The target is the bacterial SsrA-binding protein.

Target sequence: MGIKIISDNRSARHHFEILETLETGVVLKGSEVKSIRQGKVNLKDAYCRVDRGELFLFQCHISPYEEAGPMAPDPTRVRKLLAHKMEIDKLAAKAQQGGLAIVPTKMYFKNGKVKVEVALGKGKKLHDKRESLKQKDAQREAQQALKSHS

Starting binder: MSKDLKKLIKLEKKYQKAKKEKEQKKLAKELIKLLKKLEKKSKDENLKDYYGKIAYIFEFYLEQDKAVKDAKRPVRQYMEQFLAYLKEKERKQQ

Folding the sequences together gives this model.
């Protein structure tokens, strides 16, 4: 019944005013779950995008599990997040209309399963050209993830 | 094709057609049991990953009361990838 925090994204709370949150699931490879149990997760640069009605997690670093060998997945591969369709659609609409960001705020175990809390955040006027470059990269990677995993 | 694999395909198709929440939940629970059995028995790491992912998706939505039908789309997507992998694996073995 317990919740075990794995990673808390303090950077997101520093840069964004958090307006609302949503608990999501995350589709992982088995080796990634093992790394997460070891706490080898970094959310500092992570962000989310909705593409074609699906929610994706970008730049979440999960270190390779030591015994996975050369077949280990890319540490920052794009990952699918799970939520109710209406919740995803609502996030997408609010992000688009208000120019708001969707950012992961924490990753945790709940009832033995990995969850990701995502948040709708308003920037605190610390504007950065890197956000624009991340958006271009996110569009390319989301399209690739949809084609390769469809 | 193994008996358990044929059963997985049939049950998933039945789940996709199911319209009543009670039936959807019943089939999702049966599918989880079968997927975990297949995951434990498989020696192919890619198959194990597919079984694990699909079981996780069902488990996530079963925990969310009104959500079990929302598993249909992501489950179907990974089932299609899984079936494509099986077809390619069989082609290479011939």
């Amino acid at each position: 019944m317990g919740i075990k925090i794995i990673s808390d994204n303090r950077s997101a709370r520093h840069h964004f005013e958090i307006l609302e949150t949503l608990e999501t699931g995350v589709v992982l490879k088995g080796s990634e779950v093992k790394s997460i149990r070891q706490g080898k997760v970094n959310l500092k640069d992570a962000y989310c995008r909705v593409d074609r009605g699906e929610l994706f997690l970008f730049q979440c670093h999960i270190s390779p599990y030591e015994e996975a060998g050369p077949m280990a997945p890319d540490p920052t591969r794009v990952r699918k997040l799970l939520a109710h369709k209406m919740e995803i659609d609502k996030l997408a609409a609010k992000a688009q209309q208000g120019g708001l960001a969707i950012v992961p705020t924490k990753m945790y175990f709940k009832n033995g399963k990995v969850k990701v809390e995502v948040a709708l955040g308003k920037g605190k006027k610390l504007h950065d050209k890197r956000e624009s470059l991340k958006q271009k990269d996110a569009q390319r990677e989301a399209q690739q993830a949809l084609k390769s995993h469809s | 094709m193994s008996k358990d694999l044929k059963k997985l395909i049939k049950l998933e198709k039945k789940y996709q057609k199911a319209k009543k929440e009670k039936e959807q939940k019943k089939l999702a629970k049966e599918l989880i049991k079968l997927l975990k059995k297949l995951e434990k028995k498989s020696k192919d790491e890619n198959l194990k990953d597919y079984y694990g992912k699909i079981a996780y998706i069902f488990e996530f939505y079963l925990e969310q009361d009104k959500a079990v039908k929302d598993a249909k789309r992501p489950v179907r997507q990974y089932m299609e990838q899984f079936l494509a992998y099986l077809k390619e694996k069989e082609r290479k073995q011939q």

All structures and effects on binding here are computed rather than measured, with each outcome reflecting how a structure prediction model judges the interface.

## Round 1

With Y61L+E63D, predicted affinity drops sharply, so the starting design remains the reference. Binder Tyr61 lies against target Leu82 and Ala83 and hydrogen-bonds to the Ala83 backbone, while binder Glu63 forms salt bridges with target Lys113 and Lys115. The variant cannot be placed reliably on the target. Leucine's lack of a hydroxyl or aspartate's shorter reach could be responsible.

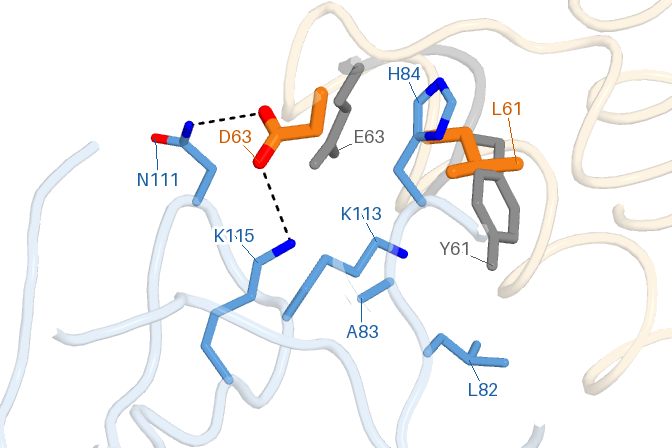
Y61L+E63D near target Leu82, Ala83, Lys113 and Lys115, with old side chains gray, new ones orange and target residues blue. In every panel, a dashed line is a polar contact in that particular model; the text counts only contacts that most of the models share.

## Round 2

D49E+Y56I is predicted to bind far worse and is discarded. Binder Asp49 pairs with target Lys29. Binder Tyr56 covers target Gly25, Val26, Leu82 and Lys113 and hydrogen-bonds to the backbone of Val26 and Val114. No dependable binding mode emerges, plausibly because isoleucine has neither ring nor hydroxyl, though the longer acid may contribute.

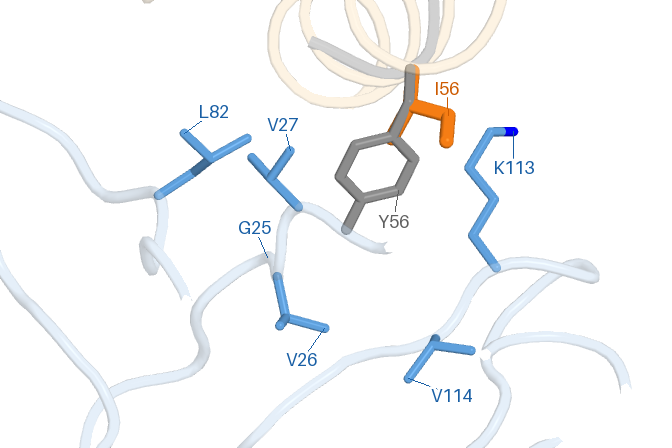
Y56I laid onto the earlier design's pose, near target Gly25, Val26, Leu82 and Val114.

## Round 3

K14E+G52Y increases predicted affinity and becomes the reference. Binder Gly52 has no lasting partner, whereas Tyr52 reaches target Val33. Position 14 stays off the interface either way. The added hydrophobic contact is the likelier explanation, but the edits are not tested separately.

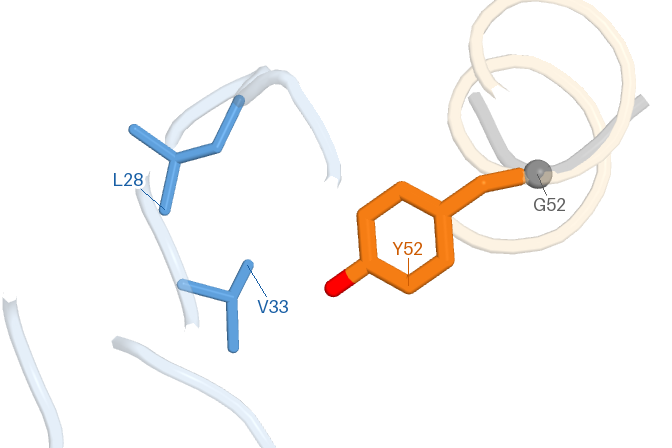
G52Y beside target Leu28 and Val33.

## Round 4

Y61N+A67S causes a large decrease in predicted affinity, and the reference holds. Binder Ala67 rests on target His84, next to the Leu82 and Ala83 patch that binder Tyr61 covers. The variant's placement is uncertain. Asparagine is probably too short and polar to replace the ring, although serine may also matter.

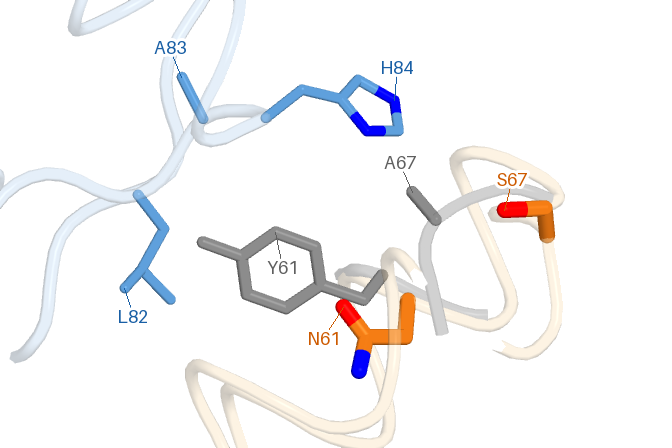
Y61N+A67S with target Leu82, Ala83 and His84.

## Round 5

I57L alone is predicted to bind much worse and is not kept. Binder Ile57, on helix 3, sits against target Val27 and Leu82, and the leucine variant has no trustworthy pose. Since the two side chains match in size and hydrophobicity, this suggests that the position of the branch matters.

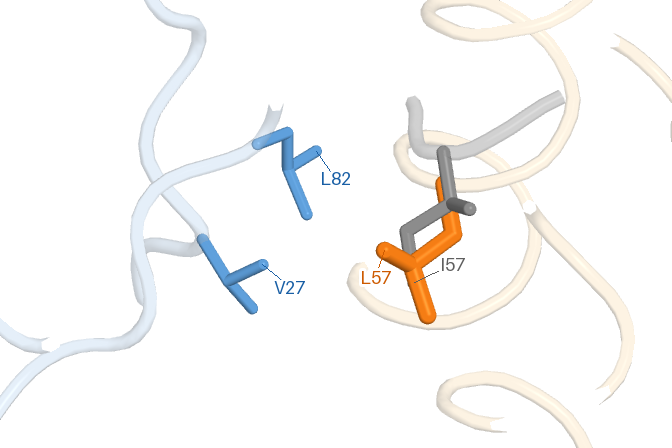
I57L next to target Val27 and Leu82.

## Round 6

For D70N+R73K, predicted affinity falls steeply, leaving the reference unchanged. On binder helix 4, Asp70 hydrogen-bonds to the backbone of target Lys85, while Asn70 bonds to target His84 instead. Binder Lys73 keeps the salt bridge to target Glu54 but loses arginine's packing there and its bond to the target Arg52 backbone. Those backbone bonds may be what these conservative edits cannot replace.

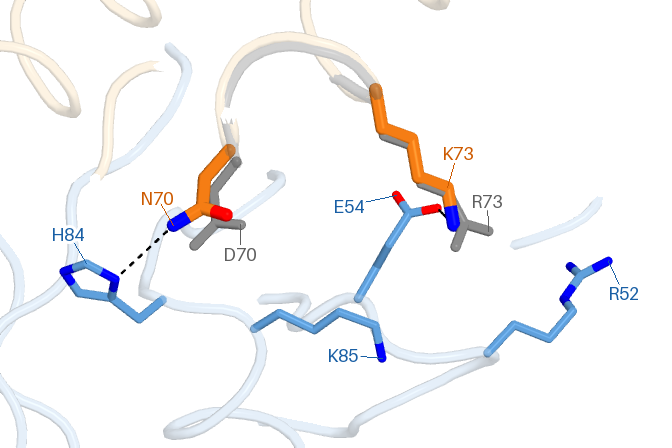
D70N+R73K among target Arg52, Glu54, His84 and Lys85.

## Round 7

Y56T is predicted to bind far worse, so tyrosine stays. No reliable complex is obtained, and this time the change at binder position 56 is isolated. Threonine has a hydroxyl, but presumably cannot carry it as far as the backbone of target Val26 and Val114, or cover Gly25 as a flat ring does.

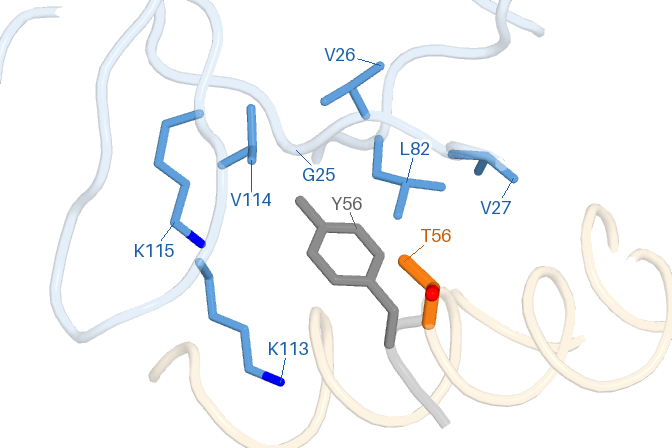
Y56T facing target Gly25, Val26, Leu82, Lys113 and Val114.

## Round 8

I57Y+Q77R greatly lowers predicted affinity and is dropped. Binder Gln77 hydrogen-bonds to target Glu54 and Lys80, and arginine could repel that lysine. Tyrosine, meanwhile, may crowd the space binder Ile57 fills by target Val27 and Leu82. Without a credible pose for the variant, both ideas remain guesses.

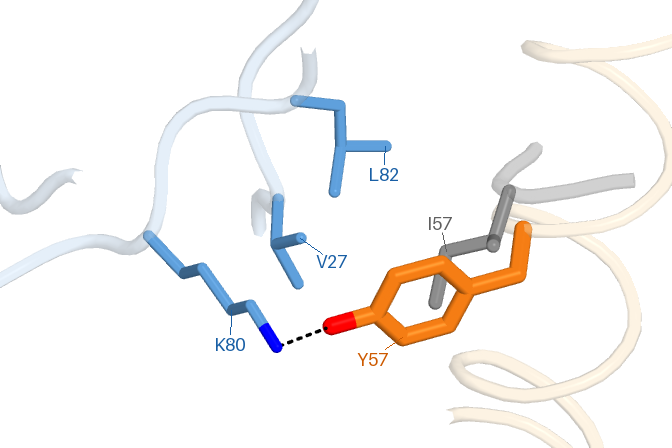
I57Y with target Val27, Lys80 and Leu82.

## Round 9

K53A is predicted to bind better and is carried into the reference. Binder Lys53 lies along target Val27, Leu28 and Lys29, with its positive charge near those of target Lys29 and Arg77. Alanine only grazes Val27, but binder Tyr52, Asp70 and Pro74 gain contacts with target Leu28, His84 and Leu82, respectively. Relief from repulsion seems to outweigh the lost packing.

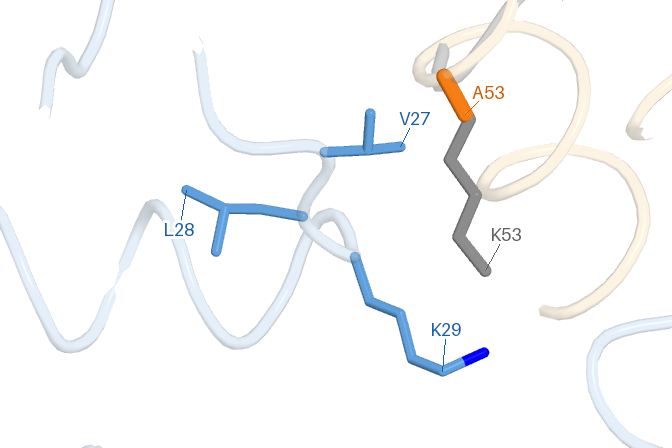
K53A alongside target Val27, Leu28 and Lys29.

## Round 10

After Y50F+Y52K, predicted affinity is much lower, and neither edit is kept. Binder Tyr52 contacts target Leu28 and Val33, whereas Lys52 merely brushes target Gly30. Contacts with target Lys113 and Lys115 also thin out. Losing the ring at 52 is a plausible cause, though position 50, off the interface in both designs, could act indirectly.

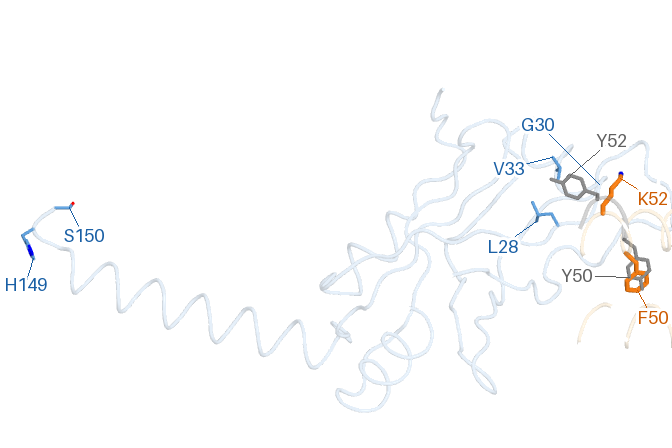
Y50F+Y52K with target Leu28, Gly30 and Val33.

## Round 11

Y78T decreases predicted affinity by a wide margin, so the reference stands. Binder Tyr78 leans on target Val27, while threonine makes no persistent contact. Binder Tyr52 also loses target Leu28. Reaching this hydrophobic patch from helix 4 appears to take a longer side chain than threonine's.

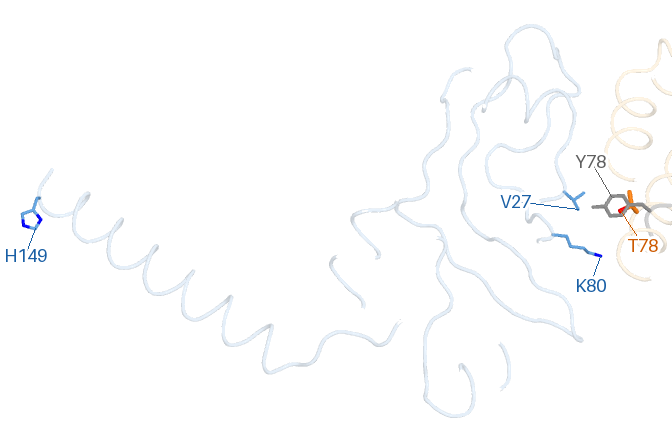
Y78T near target Val27, Lys80 and His149.

## Round 12

Q81R leaves predicted affinity about the same and is not adopted. Binder Gln81 touches Ser150 at the target's C-terminus, and arginine finds no stable partner. That peripheral contact apparently contributes little.

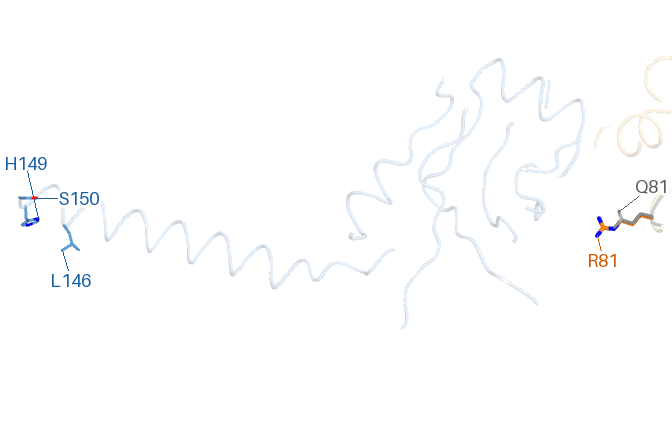
Q81R by target Leu146, His149 and Ser150.

## Round 13

E63Y+Q81G is predicted to bind much worse and is set aside. Neither new residue engages the target. Binder Glu63's salt bridges to target Lys113 and Lys115 vanish, as does binder Glu59's contact with Lys113. The missing charge is the natural suspect, but glycine could also destabilize helix 4.

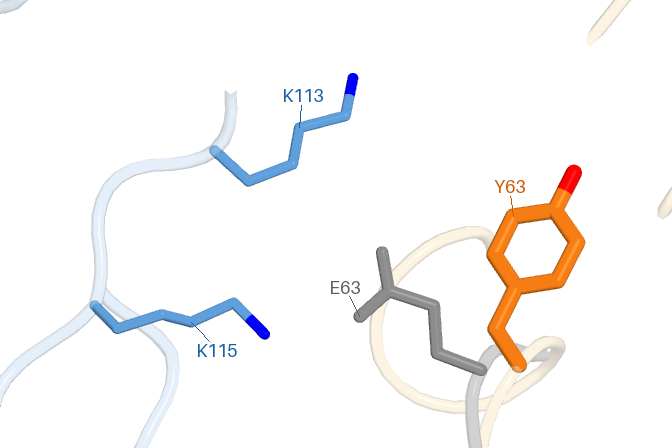
E63Y opposite target Lys113 and Lys115.

## Round 14

F60H+Y61E brings a steep loss of predicted affinity, and the reference is retained. Binder Phe60 spans target Thr24, Gly25, Leu82, Ala83 and Lys115, with binder Tyr61 sharing Leu82 and Ala83. The variant has no well-defined position on the target. A polar ring and an acid probably suit this largely nonpolar surface poorly.

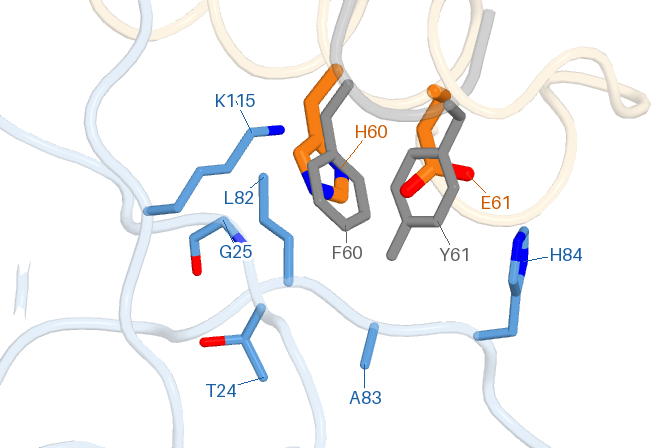
F60H+Y61E over target Thr24, Gly25, Leu82, Ala83 and Lys115.

## Round 15

With A67G+V68L, predicted affinity increases, making this the reference. Both edits lie in the binder loop between helices 3 and 4. Position 67 still only skims target His84, and 68 has no regular partner, so their own contacts do not explain the gain. Nearby, binder Tyr61 and Lys66 now meet His84, and binder Gln64 moves its hydrogen bond from His84 to target Glu23, while some packing on target Val27 and Leu28 is lost. The loop may be settling differently.

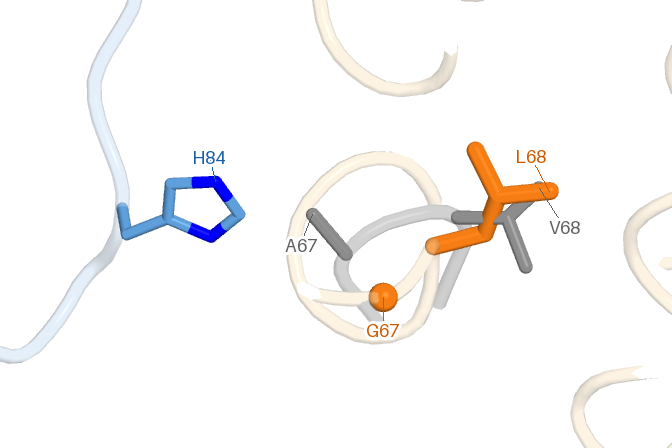
A67G+V68L beside target His84.

## Round 16

Q81K is predicted to bind about as well as the reference, which stays. Binder Gln81 now has no consistent contact, and lysine only just reaches target His149. As with arginine, a long positive side chain here seems to add little.

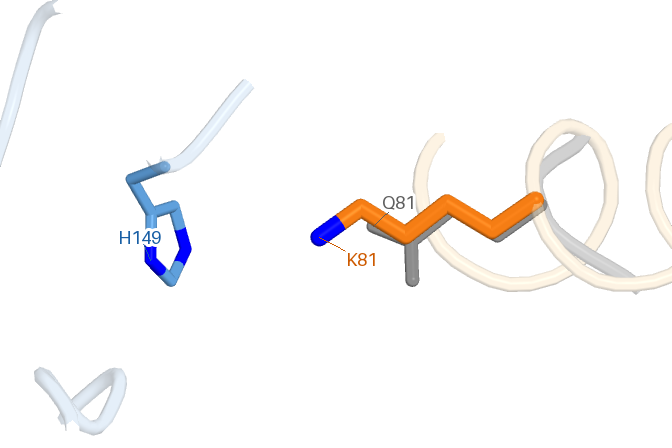
Q81K near target His149.

## Round 17

E59F+Y78W sharply reduces predicted affinity and is rejected. Binder Phe59 still contacts target Lys113, and binder Trp78 still contacts target Val27. However, binder Gln64 loses its bond to target Glu23, and binder Lys66 its salt bridge to target Glu87. Removing an acid beside a lysine or adding bulk at 78 could each be costly.

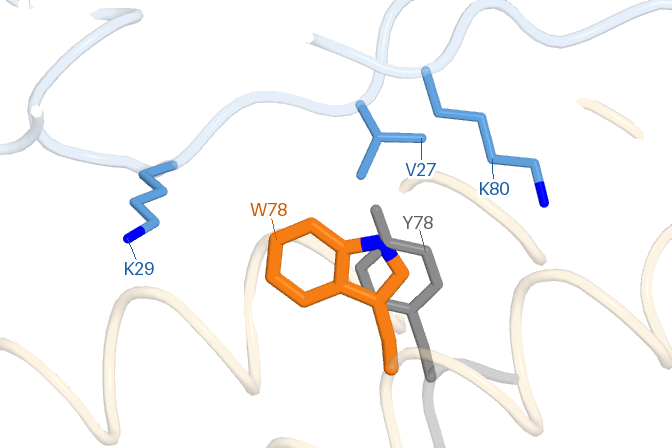
Y78W with target Val27, Lys29 and Lys80.

## Round 18

F60E+E80N is predicted to bind far worse and is not carried forward. Binder Glu60 gains a salt bridge to target Lys115 and still touches Leu82, but gives up the ring's contacts with Thr24, Gly25 and Ala83. Binder Tyr56 also slips off target Gly25 and Lys113. Binder position 80 has no steady contact before or after, so lost aromatic packing is the likelier cause.

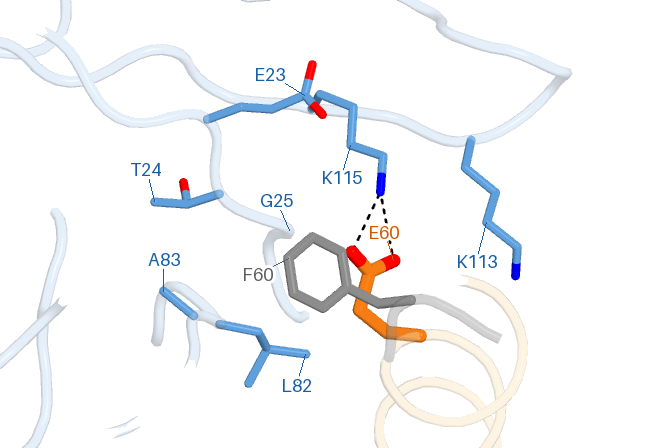
F60E against target Thr24, Gly25, Leu82, Ala83 and Lys115.

## The resulting design

The best design comes from round 15. It carries K14E+G52Y+K53A+A67G+V68L and is predicted to bind far better than the start.

Final binder: MSKDLKKLIKLEKEYQKAKKEKEQKKLAKELIKLLKKLEKKSKDENLKDYYYAIAYIFEFYLEQDKGLKDAKRPVRQYMEQFLAYLKEKERKQQ

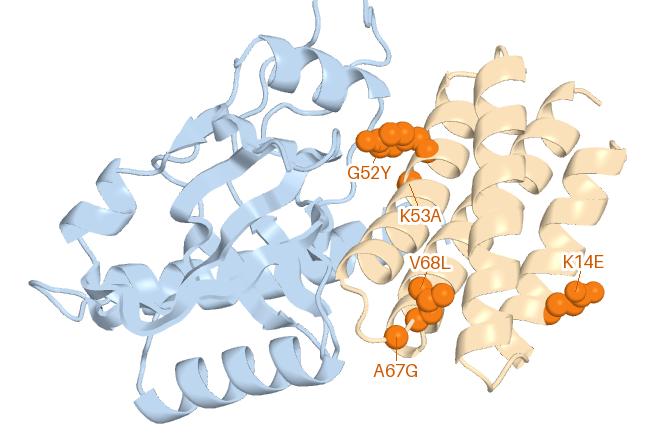
The final complex, with the target pale blue, the binder pale orange and side chains that differ from the start as orange spheres.

## What this target wants

The predictions favor an aromatic and hydrophobic face on binder helix 3, laid over target Gly25, Val26, Leu82 and Ala83. Binder Tyr56 and Tyr61 combine packing with hydrogen bonds to the target backbone, Phe60 gives broad coverage, and Ile57 supplies a particular branched shape. Binder Tyr52 and Tyr78 extend that face to target Val33 and Val27. The evidence is cleanest at 56, 57 and 78, where single edits are tested.

Around this core, the predictions favor matched polar groups: binder Glu59 and Glu63 by target Lys113 and Lys115, binder Asp70 at the target Lys85 backbone, and binder Arg73 and Gln77 at target Glu54. They also prefer a small neutral residue at binder position 53 and the Gly67 and Leu68 pair in the loop, while position 81 accepts glutamine, arginine or lysine.

They argue against positive charge near target Lys29 and Arg77, and against smaller or charged replacements for the core rings. Even a conservative edit such as I57L can carry a large predicted cost.